# Binder mutations against an Asp23/Gls24 family protein

The target is an Asp23/Gls24 family envelope stress response protein from Bacillota.

Target sequence: MIIKKTTALGDIAVNESVIAKAIIKSALEAGDRIFPATEKGKIIGTYKKIGTGDLSGHFEFEETGNKYKIVFYTVIIFGSSIKSVTETVLDELQNKMQTMFPEYGGELILKIVGVKSKNVAERNIEVKREYEPAG

Starting binder: GPEEFEADDFIELLQAFEELKNDPEKLSKFLLKFAKRHGMKIVEDGGKVKLIAPSGEVIITLTDKPLVKEFLKVYKEDENQ

The two are predicted to dock like this:
């Protein structure tokens, strides 16, 4: 779906890739705590490394009148504050969308479809035995 | 490589269209630079000009006949340099 601005000189379109980029840039504000995902919970990569093509088909964008709706899917690191992560991402995404479309109302839906273990505890175990000569 | 199209680029386009609406030569030069920056294809179709993102999506369609004419002129001159 595309939002199109029509002028006397021509049309300017915001396509789905612009929306995907806004999602990626906004999610980067939450760092390593959040991962892009499919609706079924498969992690697509990291927000630092994916491009807009990687999100294609994995978020929803609708526009009706002067209101837009964005739905996207994420996996969050176990132990992260859901409130902190979601507020960070949604605040930034709302800001980007309001800057592009100040005359639009909006609905942003961030779905958490999975939780990923943060880390496996590092194991570096050395067992050392020393002894002096017998006799 | 070409810059991906971001929200700020859309805002820049809107501002240019409003600020340069009465100066088709300046707007054409801006649009050509914009197209080069983002790796856009330029396609003439049915008396219109489409600027198409690397993704294949049409971002800008020029429909005003005087602007289309000026843009094609600027584009041709740039190709000869």
């Amino acid at each position: 779906m595309i939002i199109k601005k029509t002028t006397a000189l021509g049309d300017i379109a915001v396509n789905e890739s612009v929306i995907a980029k806004a999602i990626i840039k906004s999610a980067l504000e939450a760092g390593d705590r959040i991962f892009p995902a499919t609706e079924k919970g498969k992690i697509i990569g990291t927000y630092k490394k994916i491009g807009t093509g990687d999100l294609s088909g994995h978020f929803e964008f609708e526009e009706t009148g002067n209101k837009y709706k964005i739905v996207f899917y994420t996996v969050i690191i176990f132990g992260s504050s859901i409130k902190s992560v979601t507020e960070t991402v949604l605040d930034e995404l709302q800001n980007k969308m309001q800057t592009m479309f100040p005359e639009y109302g909006g609905e942003l839906i961030l779905k958490i479809v999975g939780v990923k273990s943060k880390n496996v505890a590092e194991r570096n175990i050395e067992v050392k035995r020393e002894y002096e000569p017998a006799g | 490589g070409p810059e991906e199209f971001e929200a700020d680029d859309f805002i820049e386009l809107l501002q240019a269209f409003e600020e340069l609406k009465n100066d088709p030569e300046k707007l054409s030069k801006f649009l050509l630079k914009f197209a080069k920056r983002h790796g856009m294809k330029i396609v003439e179709d049915g008396g219109k000009v489409k600027l198409i993102a690397p993704s294949g999506e049409v971002i800008i369609t020029l429909t005003d006949k005087p602007l289309v004419k000026e843009f094609l002129k600027v584009y041709k001159e740039d190709e000869n340099q």

All structures and outcomes here come from computed predictions, not from measurements.

## Binder helix 1 and the loop before it

Binder L14, in helix 1, packs against target K5, while loop residue D64 touches target L9 and forms a backbone hydrogen bond with it. Do L14V and D64N together make the binder stick better?

Prediction: No, binding stays roughly where it was. The mutant keeps these contacts, suggesting that both mutations are tolerated. The starting design remains the reference, the best so far, on which each mutant is built and against which it is judged.

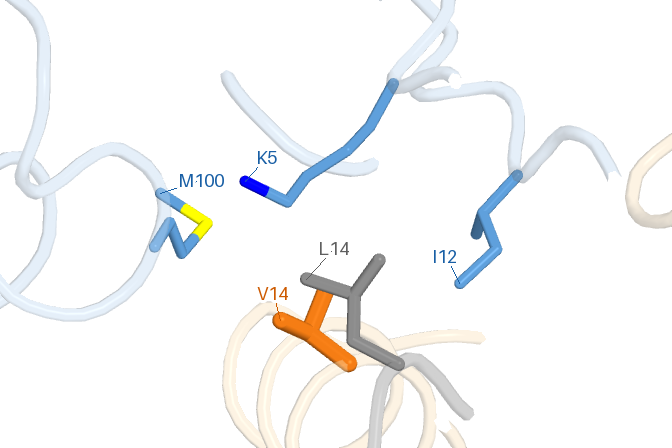
L14V beside target K5, I12 and M100, with the old side chain gray, the new one orange and target residues blue. In every panel, a dashed line is a polar contact in that particular model; the text counts only contacts that most of the models share.

Could L14R, replacing the same leucine against target K5, boost binding?

Prediction: Yes, it likely does. The arginine forms a hydrogen bond to the backbone of target M100 and a salt bridge with target E103, which seem to outweigh the nearby positive charge of K5. This mutant becomes the reference.

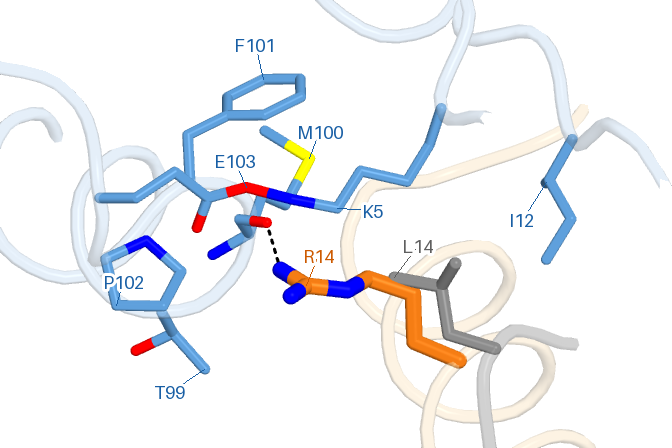
L14R with target K5, M100 and E103.

Binder E4, in the opening loop, forms a salt bridge with target K21 and a hydrogen bond with T52. What would you expect E4R to do to binding?

Prediction: Probably weaken it. The arginine finds no lasting contact, presumably because a positive side chain cannot replace an acid opposite a lysine. E4 stays.

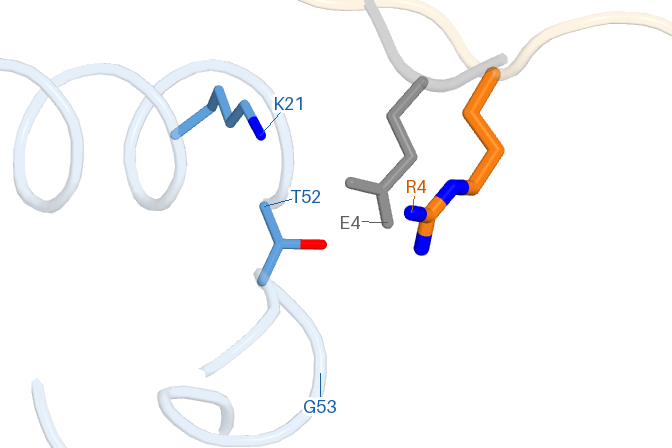
E4R with target K21 and T52.

In the same loop, binder E6 lies against target K21 and forms a salt bridge with K25. What is the likely effect of E6R?

Prediction: A large loss in binding. The model cannot place this mutant reliably on the target. Putting a positive charge beside two helical lysines plausibly turns attraction into repulsion. E6 stays.

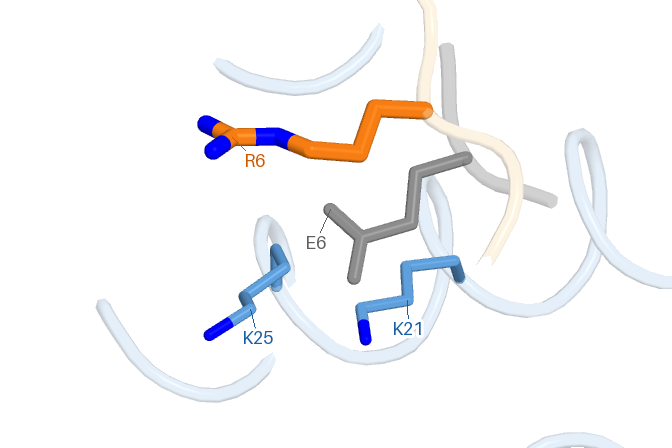
E6R with target K21 and K25.

What is the binding outcome of E6K, which replaces that same partner of target K21 and K25?

Prediction: A reduction, though milder than with arginine. The lysine only grazes target V18, and the salt bridge is gone. Charge reversal is again the likely cause, but the contacts do not explain why arginine fares worse. The reference is unchanged.

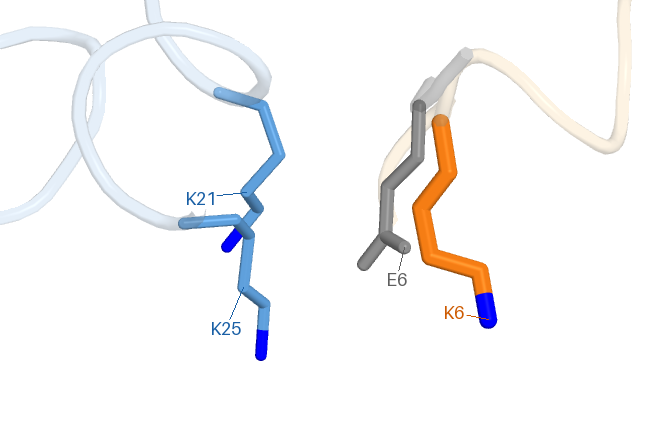
E6K with target K21 and K25.

Binder F17, in helix 1, rests on target L9 and I12. Does F17Q raise binding?

Prediction: It does not; it lowers it sharply, leaving no dependable model of the complex. Glutamine is probably a poor substitute for a broad aromatic ring over these two hydrophobic residues. F17 stays.

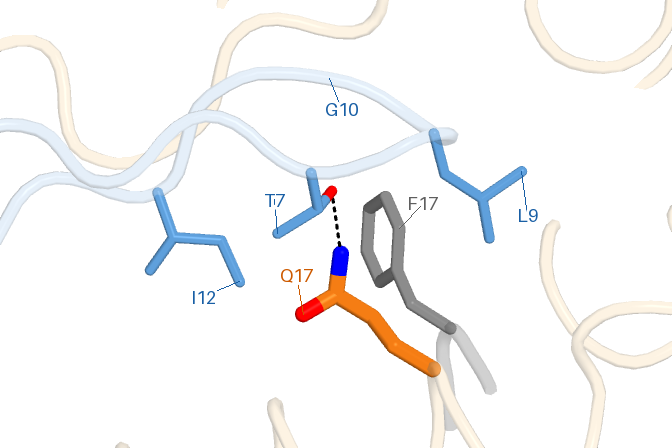
F17Q with target T7, L9, G10 and I12.

## The strand pairing and the surface around target L9

Binder I59, in strand 3, shares a backbone hydrogen bond with target A13. Does I59P make the binder stick better?

Prediction: No, binding is about the same. The bond survives. Proline has no amide hydrogen, so the bond presumably uses its carbonyl oxygen. The mutation is not carried forward.

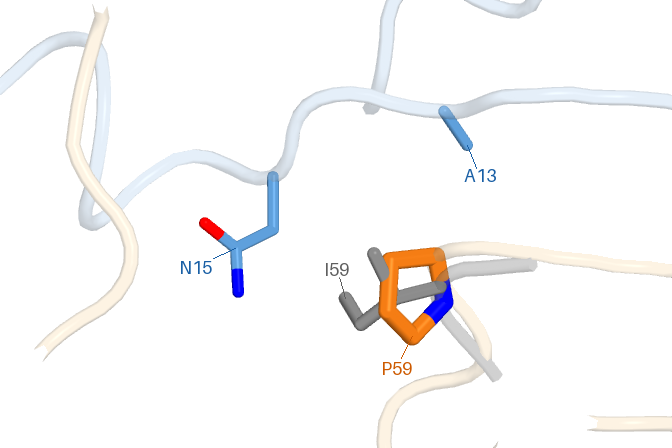
I59P with target A13 and N15.

Further along strand 3, binder L62 just brushes target L9. Could L62E boost binding?

Prediction: No, it likely reduces binding. The glutamate lies against target D11, gaining a backbone hydrogen bond but bringing two negative charges together. The pose also shifts: despite a few new contacts, binder E6, I11 and F17 lose their packing on target K21, M100 and L9, respectively. Repulsion may drive this rearrangement. L62 stays.

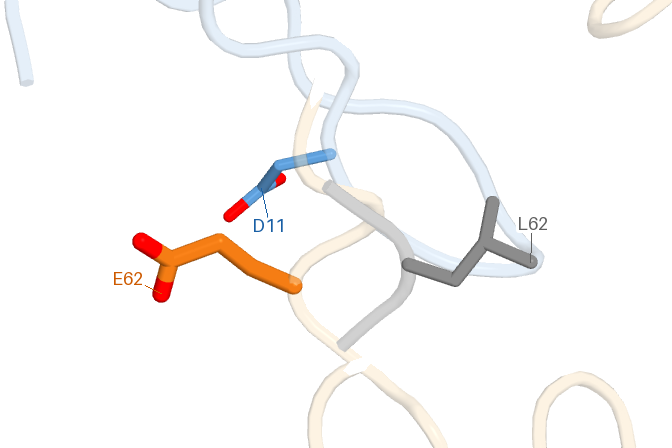
L62E with target D11, the old binder superimposed on the new pose.

Binder F17 covers target L9 and I12, and D64 holds L9 through packing and a backbone hydrogen bond. What would you expect F17M with D64R to do?

Prediction: Probably weaken binding greatly. No trustworthy pose emerges. The earlier F17Q result makes the lost ring a suspect, but D64R could also contribute. Neither mutation is kept.

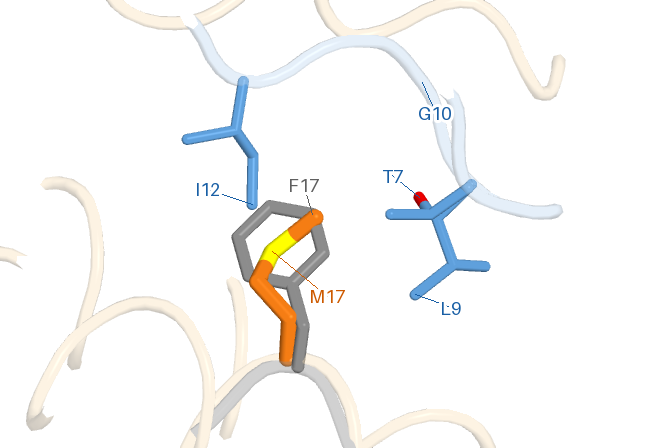
F17M with target T7, L9, G10 and I12.

The binder's own K21, in a loop after helix 1, makes only glancing contact with target L9. What is the likely effect of K21R?

Prediction: No real change in binding. Arginine keeps the charge and the marginal contact, and new packing of binder R14 on target P102 brings no evident benefit. The reference stands.

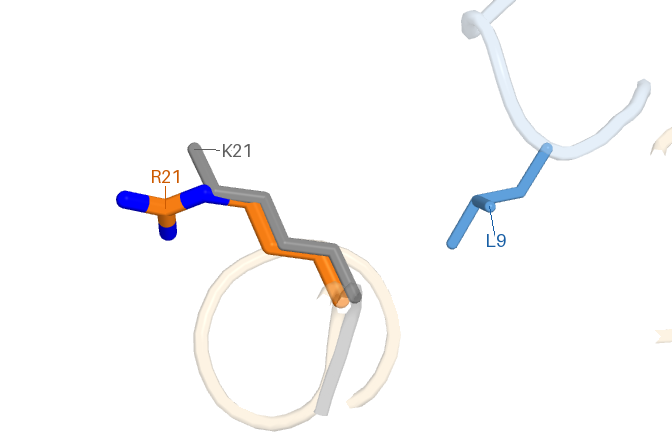
Binder K21R with target L9.

Binder F10, in helix 1, sits among target I12, V14, M100 and F101, while D64 contacts target L9. What is the binding outcome of F10L with D64E?

Prediction: A steep reduction, with the binder's position left uncertain. Leucine may underfill the hydrophobic patch, though its effect cannot be separated from that of D64E. Both mutations are dropped.

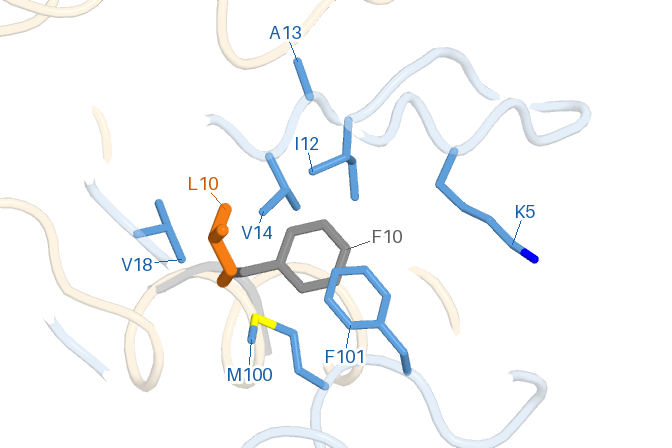
F10L with target I12, V14, M100 and F101.

## Around target N15 and the binder's periphery

Binder loop residue E57 packs on target N15 and hydrogen-bonds to it, while I60 in strand 3 lightly touches target D11. Does E57D with I60V raise binding?

Prediction: It does, by a wide margin. D57 keeps both interactions with N15, and V60 skims target D11 and I12. Elsewhere, binder F5, F10 and R14 gain packing on target V18, A13 and I12, respectively. The shorter side chains may let the binder settle closer, but neither mutation can be credited alone. This mutant, which retains L14R, becomes the reference.

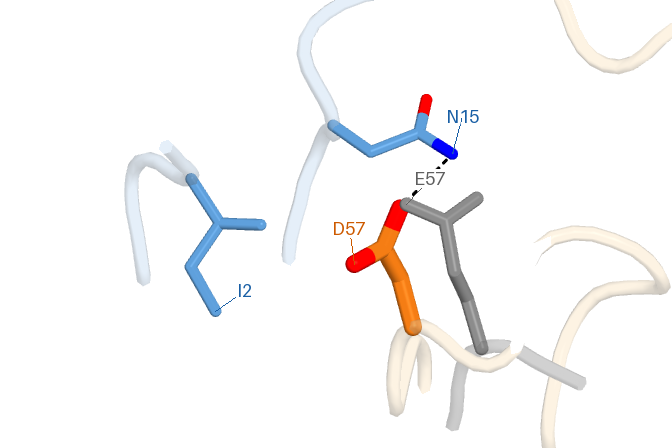
E57D with target I2 and N15.

Binder K33, in helix 2, has no regular target contact, while loop residue S55 hydrogen-bonds to target N15. Do K33E and S55N make the binder stick better?

Prediction: No, they make binding worse. E33 still has no partner, and N55 retains only a faint contact with N15. The missing hydrogen bond is a plausible cause, although the charge reversal at 33 could matter too. Neither is kept.

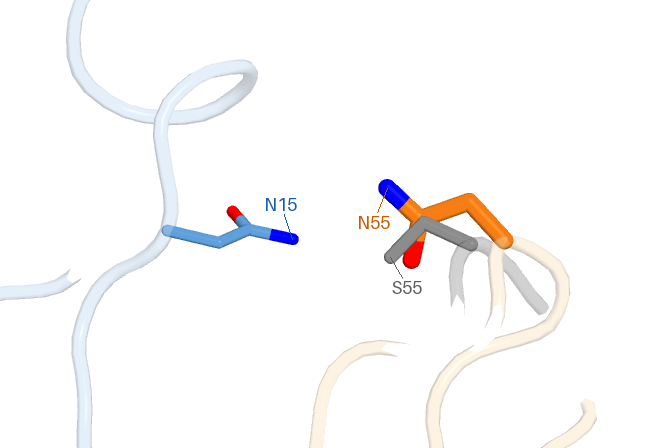
S55N with target N15.

Neither binder G1, at the chain's start, nor K29, in helix 2, consistently touches the target. Could G1S with K29I boost binding?

Prediction: No, binding likely stays level. The new residues also lack stable target contacts, which probably explains the indifference. The reference is unchanged.

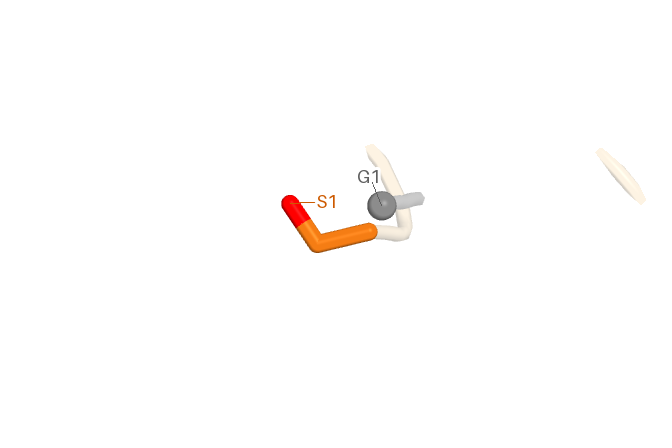
G1S, with no target residue near enough to draw.

## Around target M100, F101 and V18

Binder F10 now packs on target I12, A13, V14, M100 and F101, while I59 touches target N15 and makes its backbone bond with A13. What would you expect F10Y with I59E to do?

Prediction: Probably weaken binding severely. Y10 loses A13, and E59 keeps the backbone bond but stops packing on N15. Binder G56 and D57 gain backbone bonds to N15, yet the opening loop loses its hydrogen bond to target T52 and its packing on V18 and K21. The added hydroxyl may suit the hydrophobic patch poorly, or the new charge may disturb the strand. Both mutations are dropped.

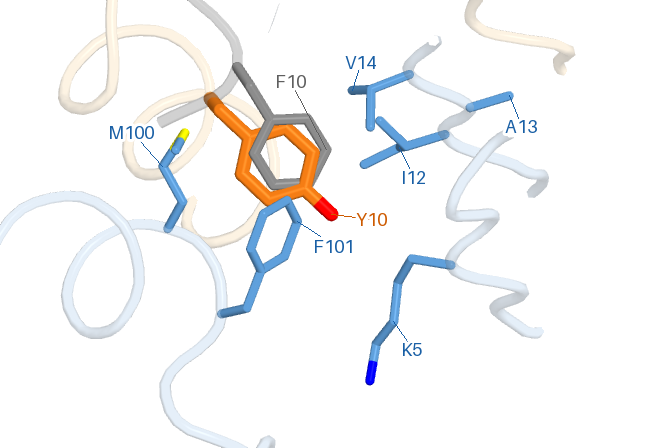
F10Y with target I12, A13, V14, M100 and F101.

Binder E6 engages target K21 and K25, while R14 packs on target K5 and I12 and hydrogen-bonds to the M100 backbone. What is the likely effect of E6W with R14F?

Prediction: A large loss in binding. W6 still lies on K21, and F14 packs on K5, I12, M100 and F101, but the salt bridge and hydrogen bond vanish. Binder F5 also leaves target V18, and S55 loses its bond to N15. Aromatic packing apparently cannot replace the polar interactions. The reference stands.

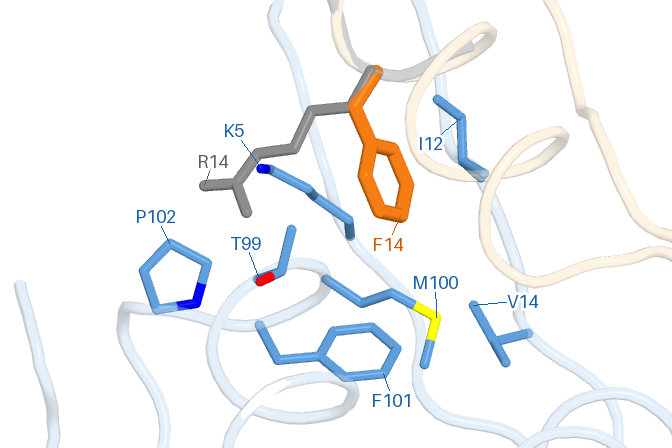
R14F with target K5, I12, M100 and F101.

In the opening loop, binder F5 rests on target V18, and E6 engages target K21 and K25. What is the binding outcome of F5N with E6F?

Prediction: A major reduction. N5 has no persistent contact, and F6 lies on target S17 and V18, without the salt bridge. Binder E4 loses target K21 and T52, and S55 loses its bond to N15. The loop seems to slip out of position, though the two mutations cannot be disentangled. Neither is kept.

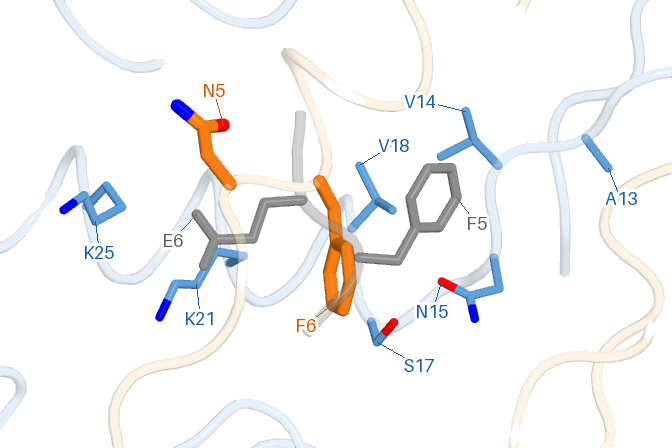
F5N and E6F with target S17, V18, K21 and K25.

## What this target wants

The best design overall carries L14R, E57D and I60V, and is predicted to bind far better than the starting binder.

Final binder: GPEEFEADDFIELRQAFEELKNDPEKLSKFLLKFAKRHGMKIVEDGGKVKLIAPSGDVIVTLTDKPLVKEFLKVYKEDENQ

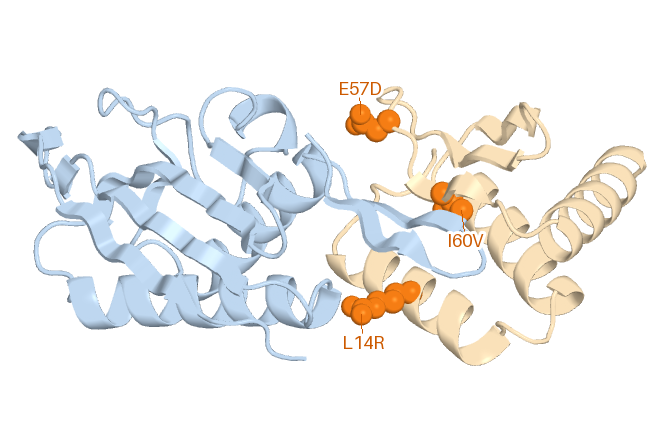
The whole final complex, with the target pale blue, the binder pale orange and side chains that differ from the start as orange spheres.

The predictions favor a hydrophobic face on binder helix 1: F10 among target I12, V14, M100 and F101, and F17 over L9 and I12, supported by A7, I11 and L13. Every mutant replacing either phenylalanine fares much worse, although only F17Q is tested alone. At 14, they favor arginine, which both packs and reaches the target M100 backbone.

In the opening loop, they favor acidic E4 and E6 opposite target K21 and K25, with F5 on V18. Binder residues 59, 61, 63 and 64 supply backbone hydrogen bonds to target A13, D11 and L9. Near target N15, the favored combination is short, polar S55 and D57, together with V60.

The predictions argue against positive charges at binder positions 4 and 6, an acid at 62 beside target D11, and trading the polar contacts at 6 and 14 for aromatic bulk.